The target is a low molecular weight phosphatase family protein from Sphingomonadaceae.

Target sequence: MVVPRADLTKIRRLVFVCHGNICRSSYADVLAQDIGLNSASFGLSTTSGLPAHPPVTEVARELNVDLTRHRTTAVGDFQARPDDLMLVMEVRQIARLHSDPRFDGLQIDLLGRYAGVPHLHDPYRLSESYVRTCLKRIDHAVRTLAILVPGTKAS

Starting binder sequence: MSVEEILEKALQAVKDGDKKEYLRLIKLASKEIDKEPNKRKEDEFNERLDRLQTYAYIVGKGRFSPQ

Predicted structure:
Amino acid sequence: MVVPRADLTKIRRLVFVCHGNICRSSYADVLAQDIGLNSASFGLSTTSGLPAHPPVTEVARELNVDLTRHRTTAVGDFQARPDDLMLVMEVRQIARLHSDPRFDGLQIDLLGRYAGVPHLHDPYRLSESYVRTCLKRIDHAVRTLAILVPGTKAS
Amino acid sequence: MSVEEILEKALQAVKDGDKKEYLRLIKLASKEIDKEPNKRKEDEFNERLDRLQTYAYIVGKGRFSPQ
């Protein structure tokens, strides 16, 4: 399956999307905010108000990202904007967002594209080393997007 | 059982359509690799696990996710 590249010229906010909003998209969102980007995140199957997954919080601390402030957002509680870029982790999540009319007309891309990988597999309950590899890929992708999408810089 | 043998069995579980066994085995391999940290073994494990997860994703059309 070929995923078309996003048209980045009108994007004002990066929105990171994963399953639970506790591992992958939580790290992406907090990092993006730390480096001065306009960002948000939500989970496709979660409850709002939960913390990031504790083992991921521990690994993120090694990378100087403090996930303790993160709280999950359920998809039903998320308000999309016309100039959002939805950044999903897995190719089937693109179809999941397309099936939901609240995301009609919004651009959707794979976050892993900006780190040179096809997918960012869910590291939930896998080894600490795999969690670290996943977070480093996300870190690279977010920093690449910071360069490619200057319209997302917060004031 | 070595991490290599566990991952070989996990691959077979994907071929057999056995999601429960696949998930059990990749978590088992993860626990084994964490017991004795070794950078080379961890790098090899991560590469093998990526390939296995990608295969499982394609064959299972997303049904082998660790959720």
């Amino acid at each position: 399956m070929v995923v078309p590249r996003a048209d980045l010229t009108k994007i004002r906010r990066l929105v990171f999307v994963c399953h639970g909003n506790i591992c992958r998209s939580s790290y992406a969102d907090v990092l993006a905010q730390d480096i001065g980007l306009n960002s948000a995140s939500f989970g496709l199957s979660t409850t709002s108000g939960l913390p990031a997954h504790p083992p991921v919080t521990e690994v993120a601390r090694e990378l100087n990202v403090d996930l303790t402030r993160h709280r999950t957002t359920a998809v039903g509680d998320f308000q999309a904007r016309p100039d959002d870029l939805m950044l999903v982790m897995e190719v089937r999540q693109i179809a999941r967002l397309h099936s939901d009319p609240r995301f009609d007309g919004l651009q959707i891309d794979l976050l892993g594209r900006y780190a040179g990988v096809p997918h960012l597999h869910d590291p939930y309950r896998l080894s600490e080393s795999y969690v670290r590899t996943c977070l480093k890929r996300i870190d690279h992708a977010v920093r690449t997007l910071a360069i490619l999408v200057p319209g997302t810089k917060a004031s | 059982m070595s991490v290599e043998e566990i991952l070989e069995k996990a691959l077979q579980a994907v071929k057999d359509g056995d999601k429960k066994e696949y998930l059990r085995l990749i978590k088992l391999a993860s626990k084994e690799i964490d017991k004795e940290p070794n950078k080379r073994k961890e790098d090899e494990f991560n590469e093998r696990l990526d390939r296995l997860q990608t295969y499982a994703y394609i064959v299972g059309k997303g049904r082998f996710s660790p959720q």

All structures and binding effects described here were predicted by computation, and none was measured.

The first variant, Y57L, weakened the modelled interaction. Tyr57, on the binder's third helix, had rested against the target's Glu90, Arg92 and His119 and formed a hydrogen bond to the backbone of Arg92. Leucine still touched Arg92 and His119, but it is shorter and has no hydroxyl, and it lost both the Glu90 contact and the hydrogen bond. A new hydrogen bond from binder Ser65 to Arg92 apparently did not compensate.

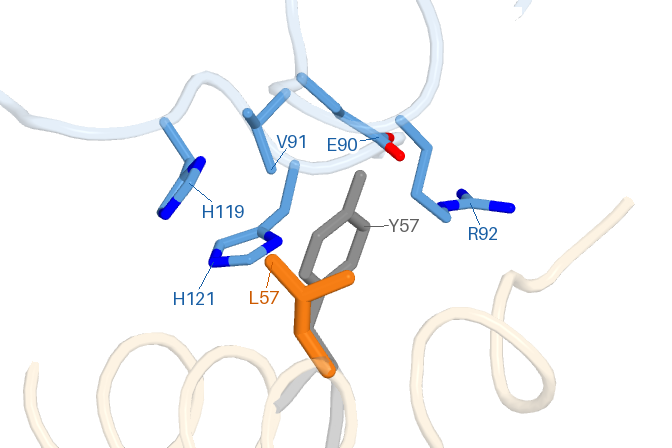
Y57L beside target Glu90, Arg92 and His119, with the old side chain in gray, the new one in orange and target residues in blue. These views use one predicted model apiece and draw its polar contacts as dashes; a bond that most other predictions lack is treated as absent in the text.

With E42Y, the modelled interaction became much weaker. Glu42, near the start of the third helix, had lain against the target's Ser129, whereas the tyrosine variant could not be placed reliably on the target. A rigid aromatic ring may be hard to accommodate beside this small polar residue.

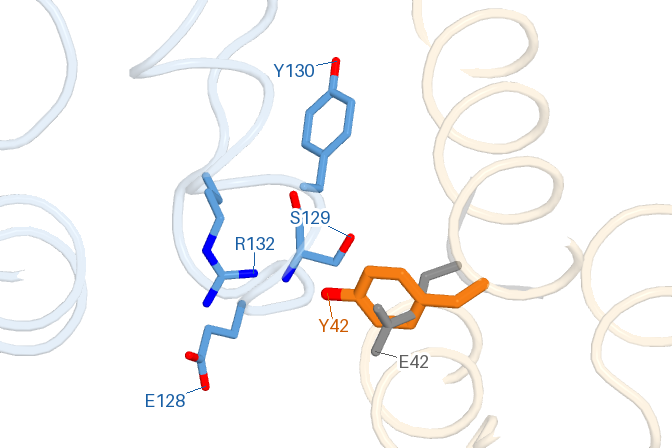
E42Y laid onto the parent's pose, near target Glu128, Ser129 and Tyr130.

N46Y, a turn further along that helix, gave a weaker predicted interaction. Asn46 had formed hydrogen bonds with the target's Ser129 and Thr133 while touching Tyr130, and tyrosine kept only the Tyr130 contact. In the second helix, binder Asp34 gained contact with Ser129, but Ser30 stopped packing against the target's Leu126 and Ser127. The compact amide probably suited the nearby hydroxyls better than a large ring did.

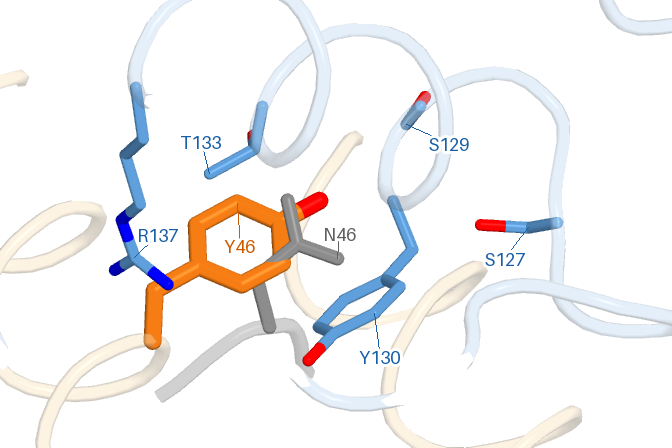
N46Y with target Ser129, Tyr130 and Thr133.

The mutation S30T greatly weakened the modelled interaction. Binder Ser30 had fitted against the target loop at Leu126 and Ser127, with a hydrogen bond to the Ser127 backbone. Threonine retains the hydroxyl and adds only a methyl group, yet its binding position was uncertain. This suggested very little spare room between helix and loop.

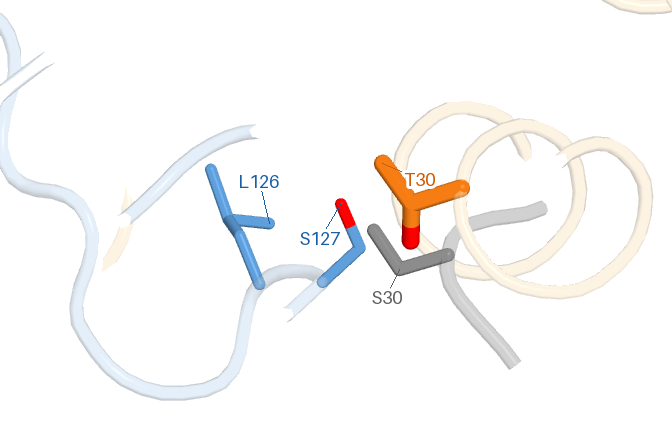
S30T next to target Leu126 and Ser127.

S65N left the modelled interaction essentially unchanged. Ser65, in the binder's C-terminal tail, only grazed the target's Glu90, and asparagine did the same. Exchanging small polar residues at such a marginal contact seemed to matter little, and the parent sequence was kept.

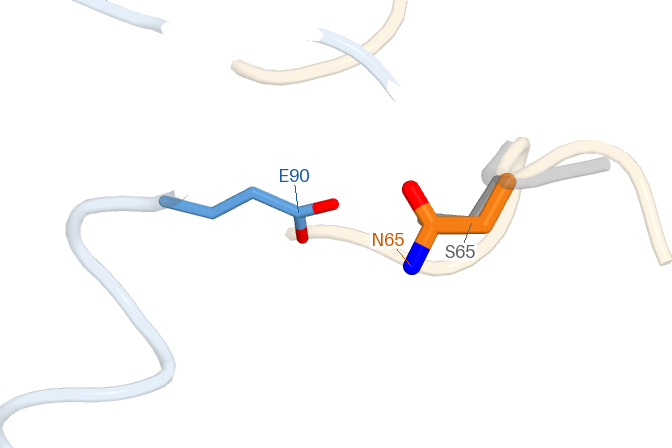
S65N near target Glu90.

Y57I made the predicted interaction far weaker. The tyrosine's contacts with target Glu90, Arg92 and His119 gave way to a complex with no dependable arrangement. Like leucine, isoleucine lacks the ring and hydroxyl. It also branches next to the backbone, which may explain why it fared worse than its isomer.

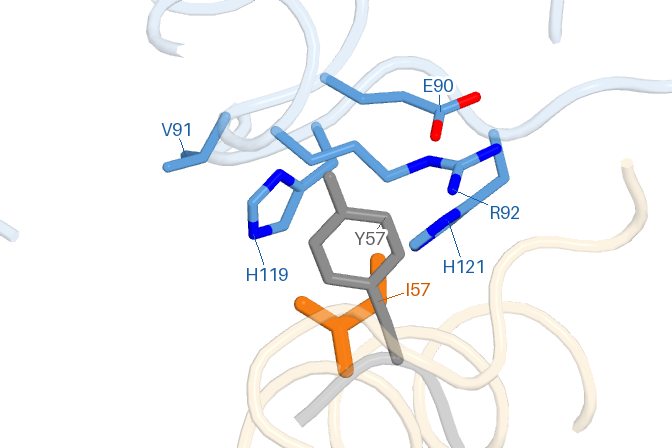
Y57I among target Glu90, Arg92 and His119.

At the binder's last residue, Q67I weakened the modelled interaction. Gln67 had touched the target's His19 and donated a hydrogen bond to Asp122. Isoleucine preserved the His19 contact, but its hydrocarbon side chain had nothing to offer the carboxylate, a likely reason for the decline.

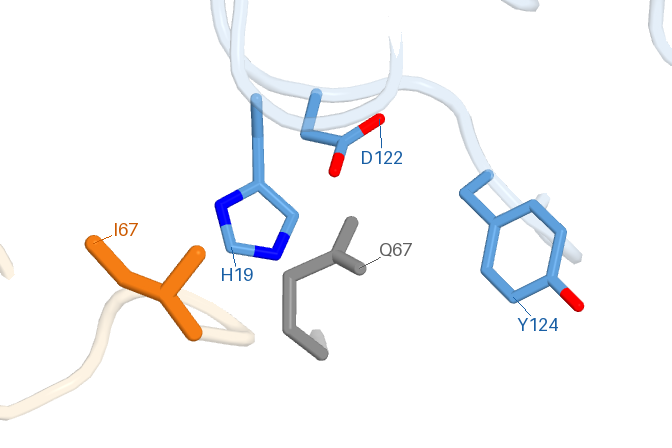
Q67I with target His19, Asp122 and Tyr124.

A weaker modelled interaction also followed from Q67Y. Tyrosine lay against the target's His19 without bonding to Asp122, and binder Gln53 lost its packing against target Tyr130. Both replacements of Gln67 thus suggested that covering His19 was not enough, and that a flexible amide served this polar site better.

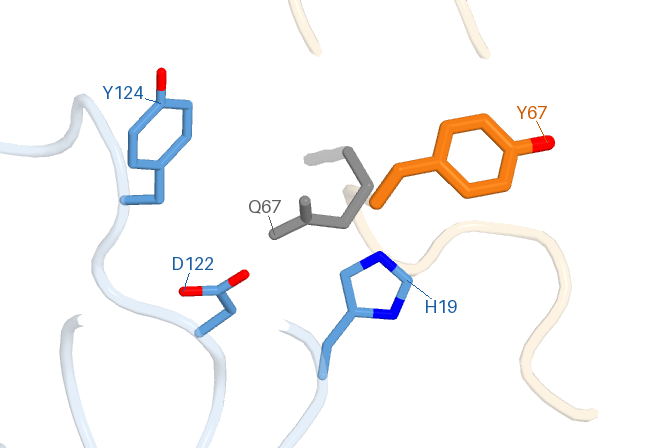
Q67Y with target His19, Asp122 and Tyr124.

D34A weakened the predicted interaction. Asp34, on the second helix, had touched the target's Ser127 and formed a hydrogen bond to the backbone of Glu128, while alanine made no lasting contact. Binder Ser30 also lost its bond to the Ser127 backbone, and Gln53 its packing against target Tyr130. A methyl group was presumably too short, and too nonpolar, to engage the loop.

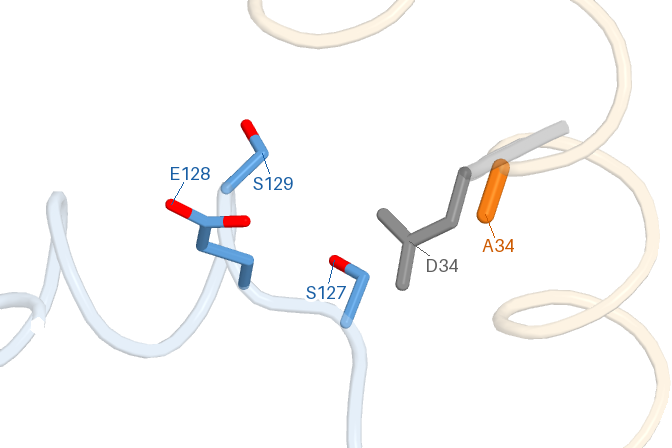
D34A beside target Ser127, Glu128 and Ser129.

With D34Q, the modelled interaction grew stronger, and this variant became the parent sequence. Glutamine kept the aspartate's contact with target Ser127 and its hydrogen bond to the Glu128 backbone. Binder Ser30 and Gln53 lost the same contacts as in the alanine variant, so those losses alone could not explain either outcome. Glutamine may have helped by preserving the backbone bond while removing a negative charge near the acidic Glu128.

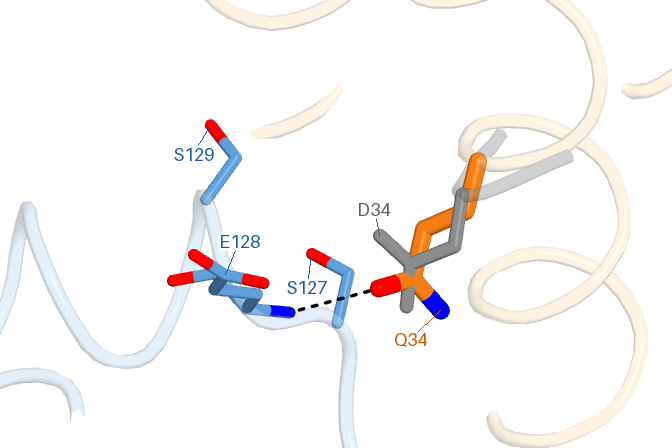
D34Q beside target Ser127, Glu128 and Ser129.

On this new parent, Y57Q gave a weaker modelled interaction. Tyr57 had covered the target's Glu90, Val91, Arg92 and His119 and bonded to the Arg92 backbone. Glutamine exchanged all this for a hydrogen bond to Glu90, and binder Gln67 lost a hydrogen bond to target His19. Neither an aliphatic side chain nor an amide had matched tyrosine, which implied that the site favored a broad ring with a polar tip.

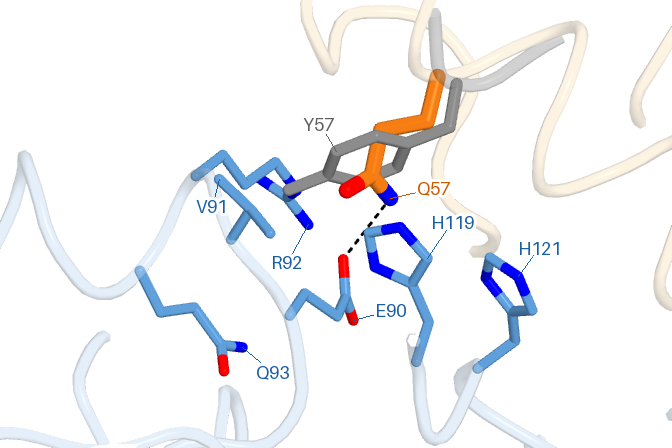
Y57Q among target Glu90, Val91, Arg92 and His119.

S30L weakened the predicted interaction severely. Serine had sat against the target's Leu126 and Ser127, but with leucine the binder found no well-defined position. Although Leu126 might look like an inviting hydrophobic partner, the threonine and leucine results both pointed to a space too tight for more than a small side chain.

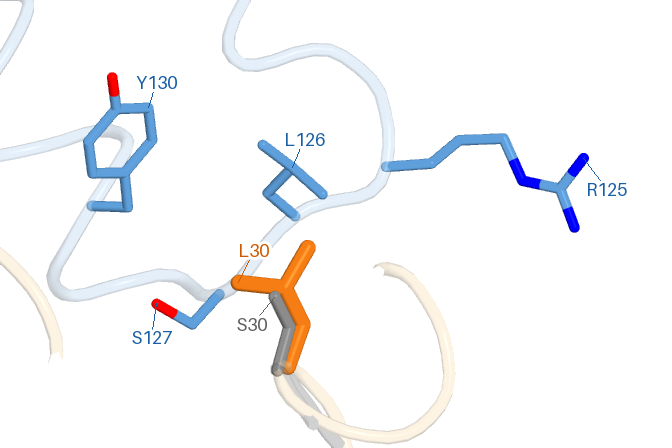
S30L laid onto the parent's pose, near target Arg125, Leu126, Ser127 and Tyr130.

The modelled interaction became much stronger with E42Q, which was carried forward in the parent sequence. Glutamine lay against the target's Ser129 just as glutamate had, and the contacts changed elsewhere. Binder Ser30 and Lys31 gained hydrogen bonds to target Ser127, while binder Ile26, Asn46 and Tyr57 lost contacts with Leu126, Thr133 and Val91, respectively. Removing another negative charge near the target's Glu128 may have let the second helix settle against the loop. Tyrosine had removed that charge too, so glutamine's slender, flexible shape probably mattered as well.

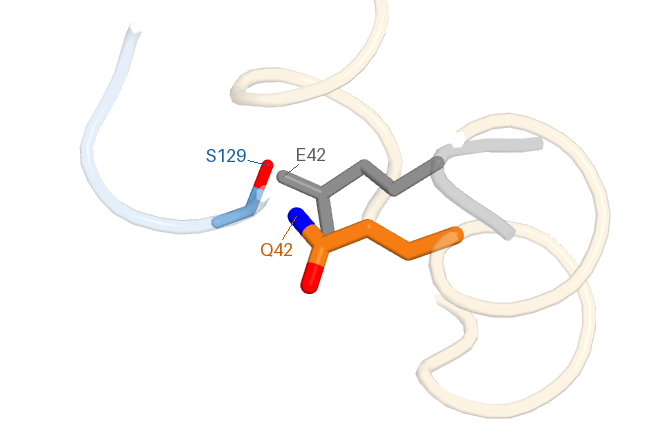
E42Q next to target Ser129.

Q53R, in the third helix, made the modelled interaction much weaker. Gln53 had touched the target's His121 and formed a hydrogen bond with Tyr130. Arginine kept both, and added packing against Tyr130 and a bond to the Asp122 backbone. However, binder Tyr57 lost contact with target Glu90, and Gln67 lost its bond to Asp122. The longer, charged side chain may have disturbed its neighbors, though the contacts do not account for so large a decline.

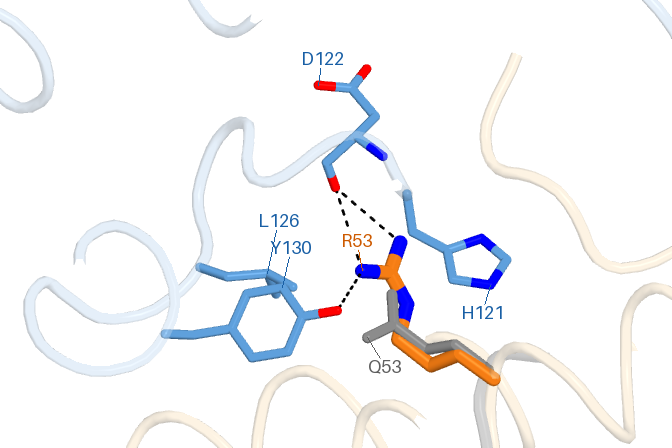
Q53R with target His121, Asp122 and Tyr130.

K31R made no appreciable difference to the modelled interaction and was not retained. Lys31, on the second helix, bonded to the target's Ser127 through its own backbone, and arginine did likewise. A main-chain contact can survive a side-chain exchange, particularly one that conserves charge.

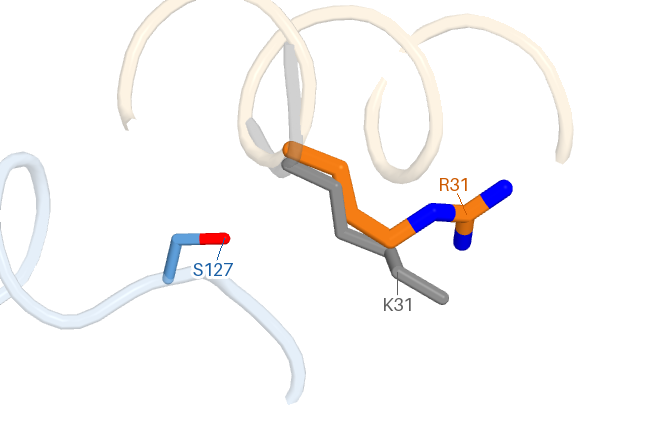
K31R near target Ser127.

The predicted interaction was far weaker after E47Y. In the parent sequence, Glu47 on the third helix formed a salt bridge with the target's Arg137. Tyrosine cannot supply that negative charge, and the variant had no convincing placement on the target, suggesting that the charge pairing helped position the helix.

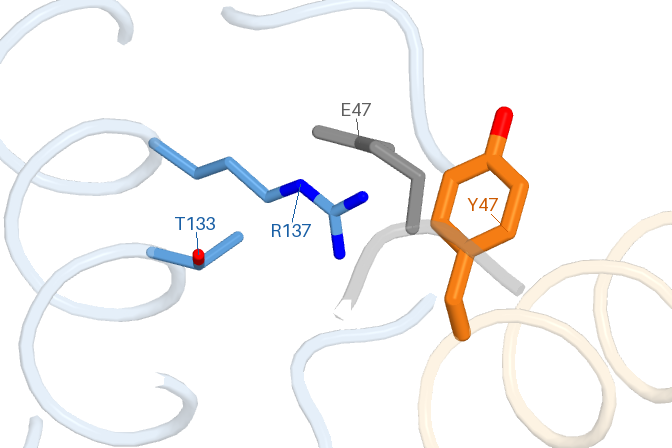
E47Y near target Thr133 and Arg137.

Reversing the charge with E47R also greatly weakened the modelled interaction and left the binding arrangement uncertain. Arginine replaced the salt bridge partner of target Arg137 with a group likely to repel it. Since neutral tyrosine had fared poorly too, losing the acid may itself have been enough.

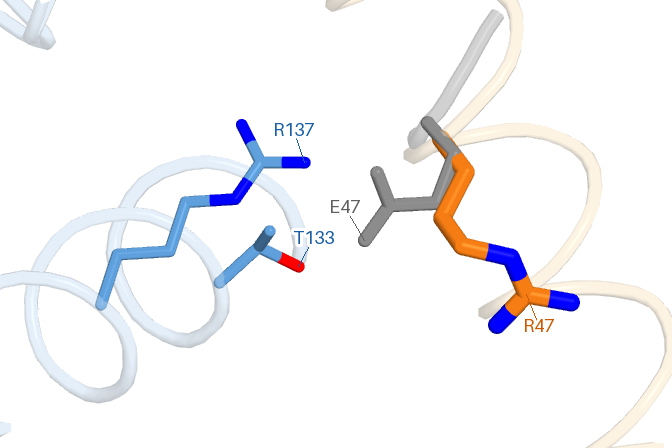
E47R near target Thr133 and Arg137.

I58N strengthened the modelled interaction and was adopted. Ile58, toward the end of the third helix, had made no consistent contact with the target, whereas asparagine formed a hydrogen bond with the target's His119. Giving that imidazole a polar partner apparently outweighed the accompanying loss of the bond between binder Gln67 and target Asp122.

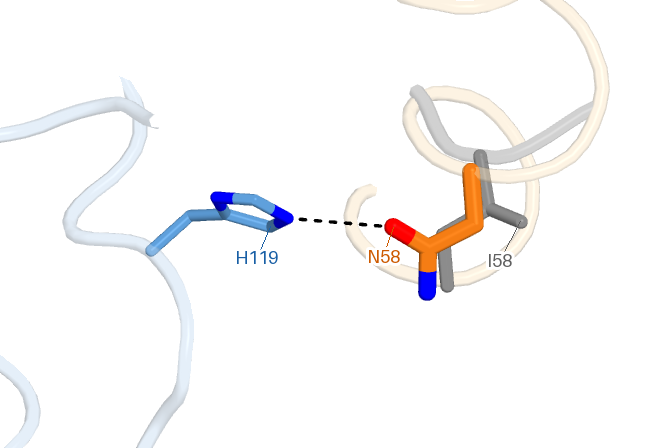
I58N next to target His119.

The best design overall combined D34Q, E42Q and I58N. Its interface was predicted with confidence, and its modelled interaction was much stronger than that of the starting binder.

Final binder sequence: MSVEEILEKALQAVKDGDKKEYLRLIKLASKEIQKEPNKRKQDEFNERLDRLQTYAYNVGKGRFSPQ

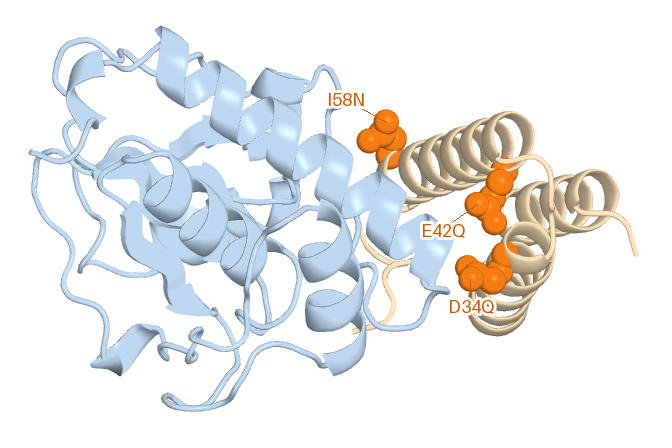
The final complex, with the target in pale blue, the binder in pale orange and the side chains that differ from the start as orange spheres.

For this target, the predictions favored a closely fitting, largely polar binder surface. Along the target's stretch from Leu126 to Ser129, they favored a small serine at binder position 30 and neutral amides at 34, 42 and 46. In the final model, Ser30 formed hydrogen bonds with Ser127, Gln34 and Asn46 bonded to Ser129, and Gln42 rested against it. Acidic side chains were preferred near the target's Arg137, where binder Asp50 held a salt bridge. Replacing Glu47 was also very costly, although its own bridge was not evident in the final model.

Further along the third helix, binder Leu49, Asp50, Gln53 and Thr54 engaged the target's Tyr130 and His121, though only Gln53 among them was tested. Position 57 favored tyrosine, spanning target Glu90, Arg92, His119 and His121, and position 58 favored an amide able to bond to His119. Glutamine was preferred at position 67 beside target His19, while positions 31 and 65 tolerated conservative changes.

The predictions argued against enlarging binder Ser30, shortening position 34 to alanine, putting tyrosine at 42, 46 or 67, or introducing arginine at 53. They also disfavored giving up the acid at 47 or the tyrosine at 57. The gains all came from amides, either replacing an acid near the target's Glu128 or supplying a hydrogen bond where a nonpolar side chain had made no steady contact.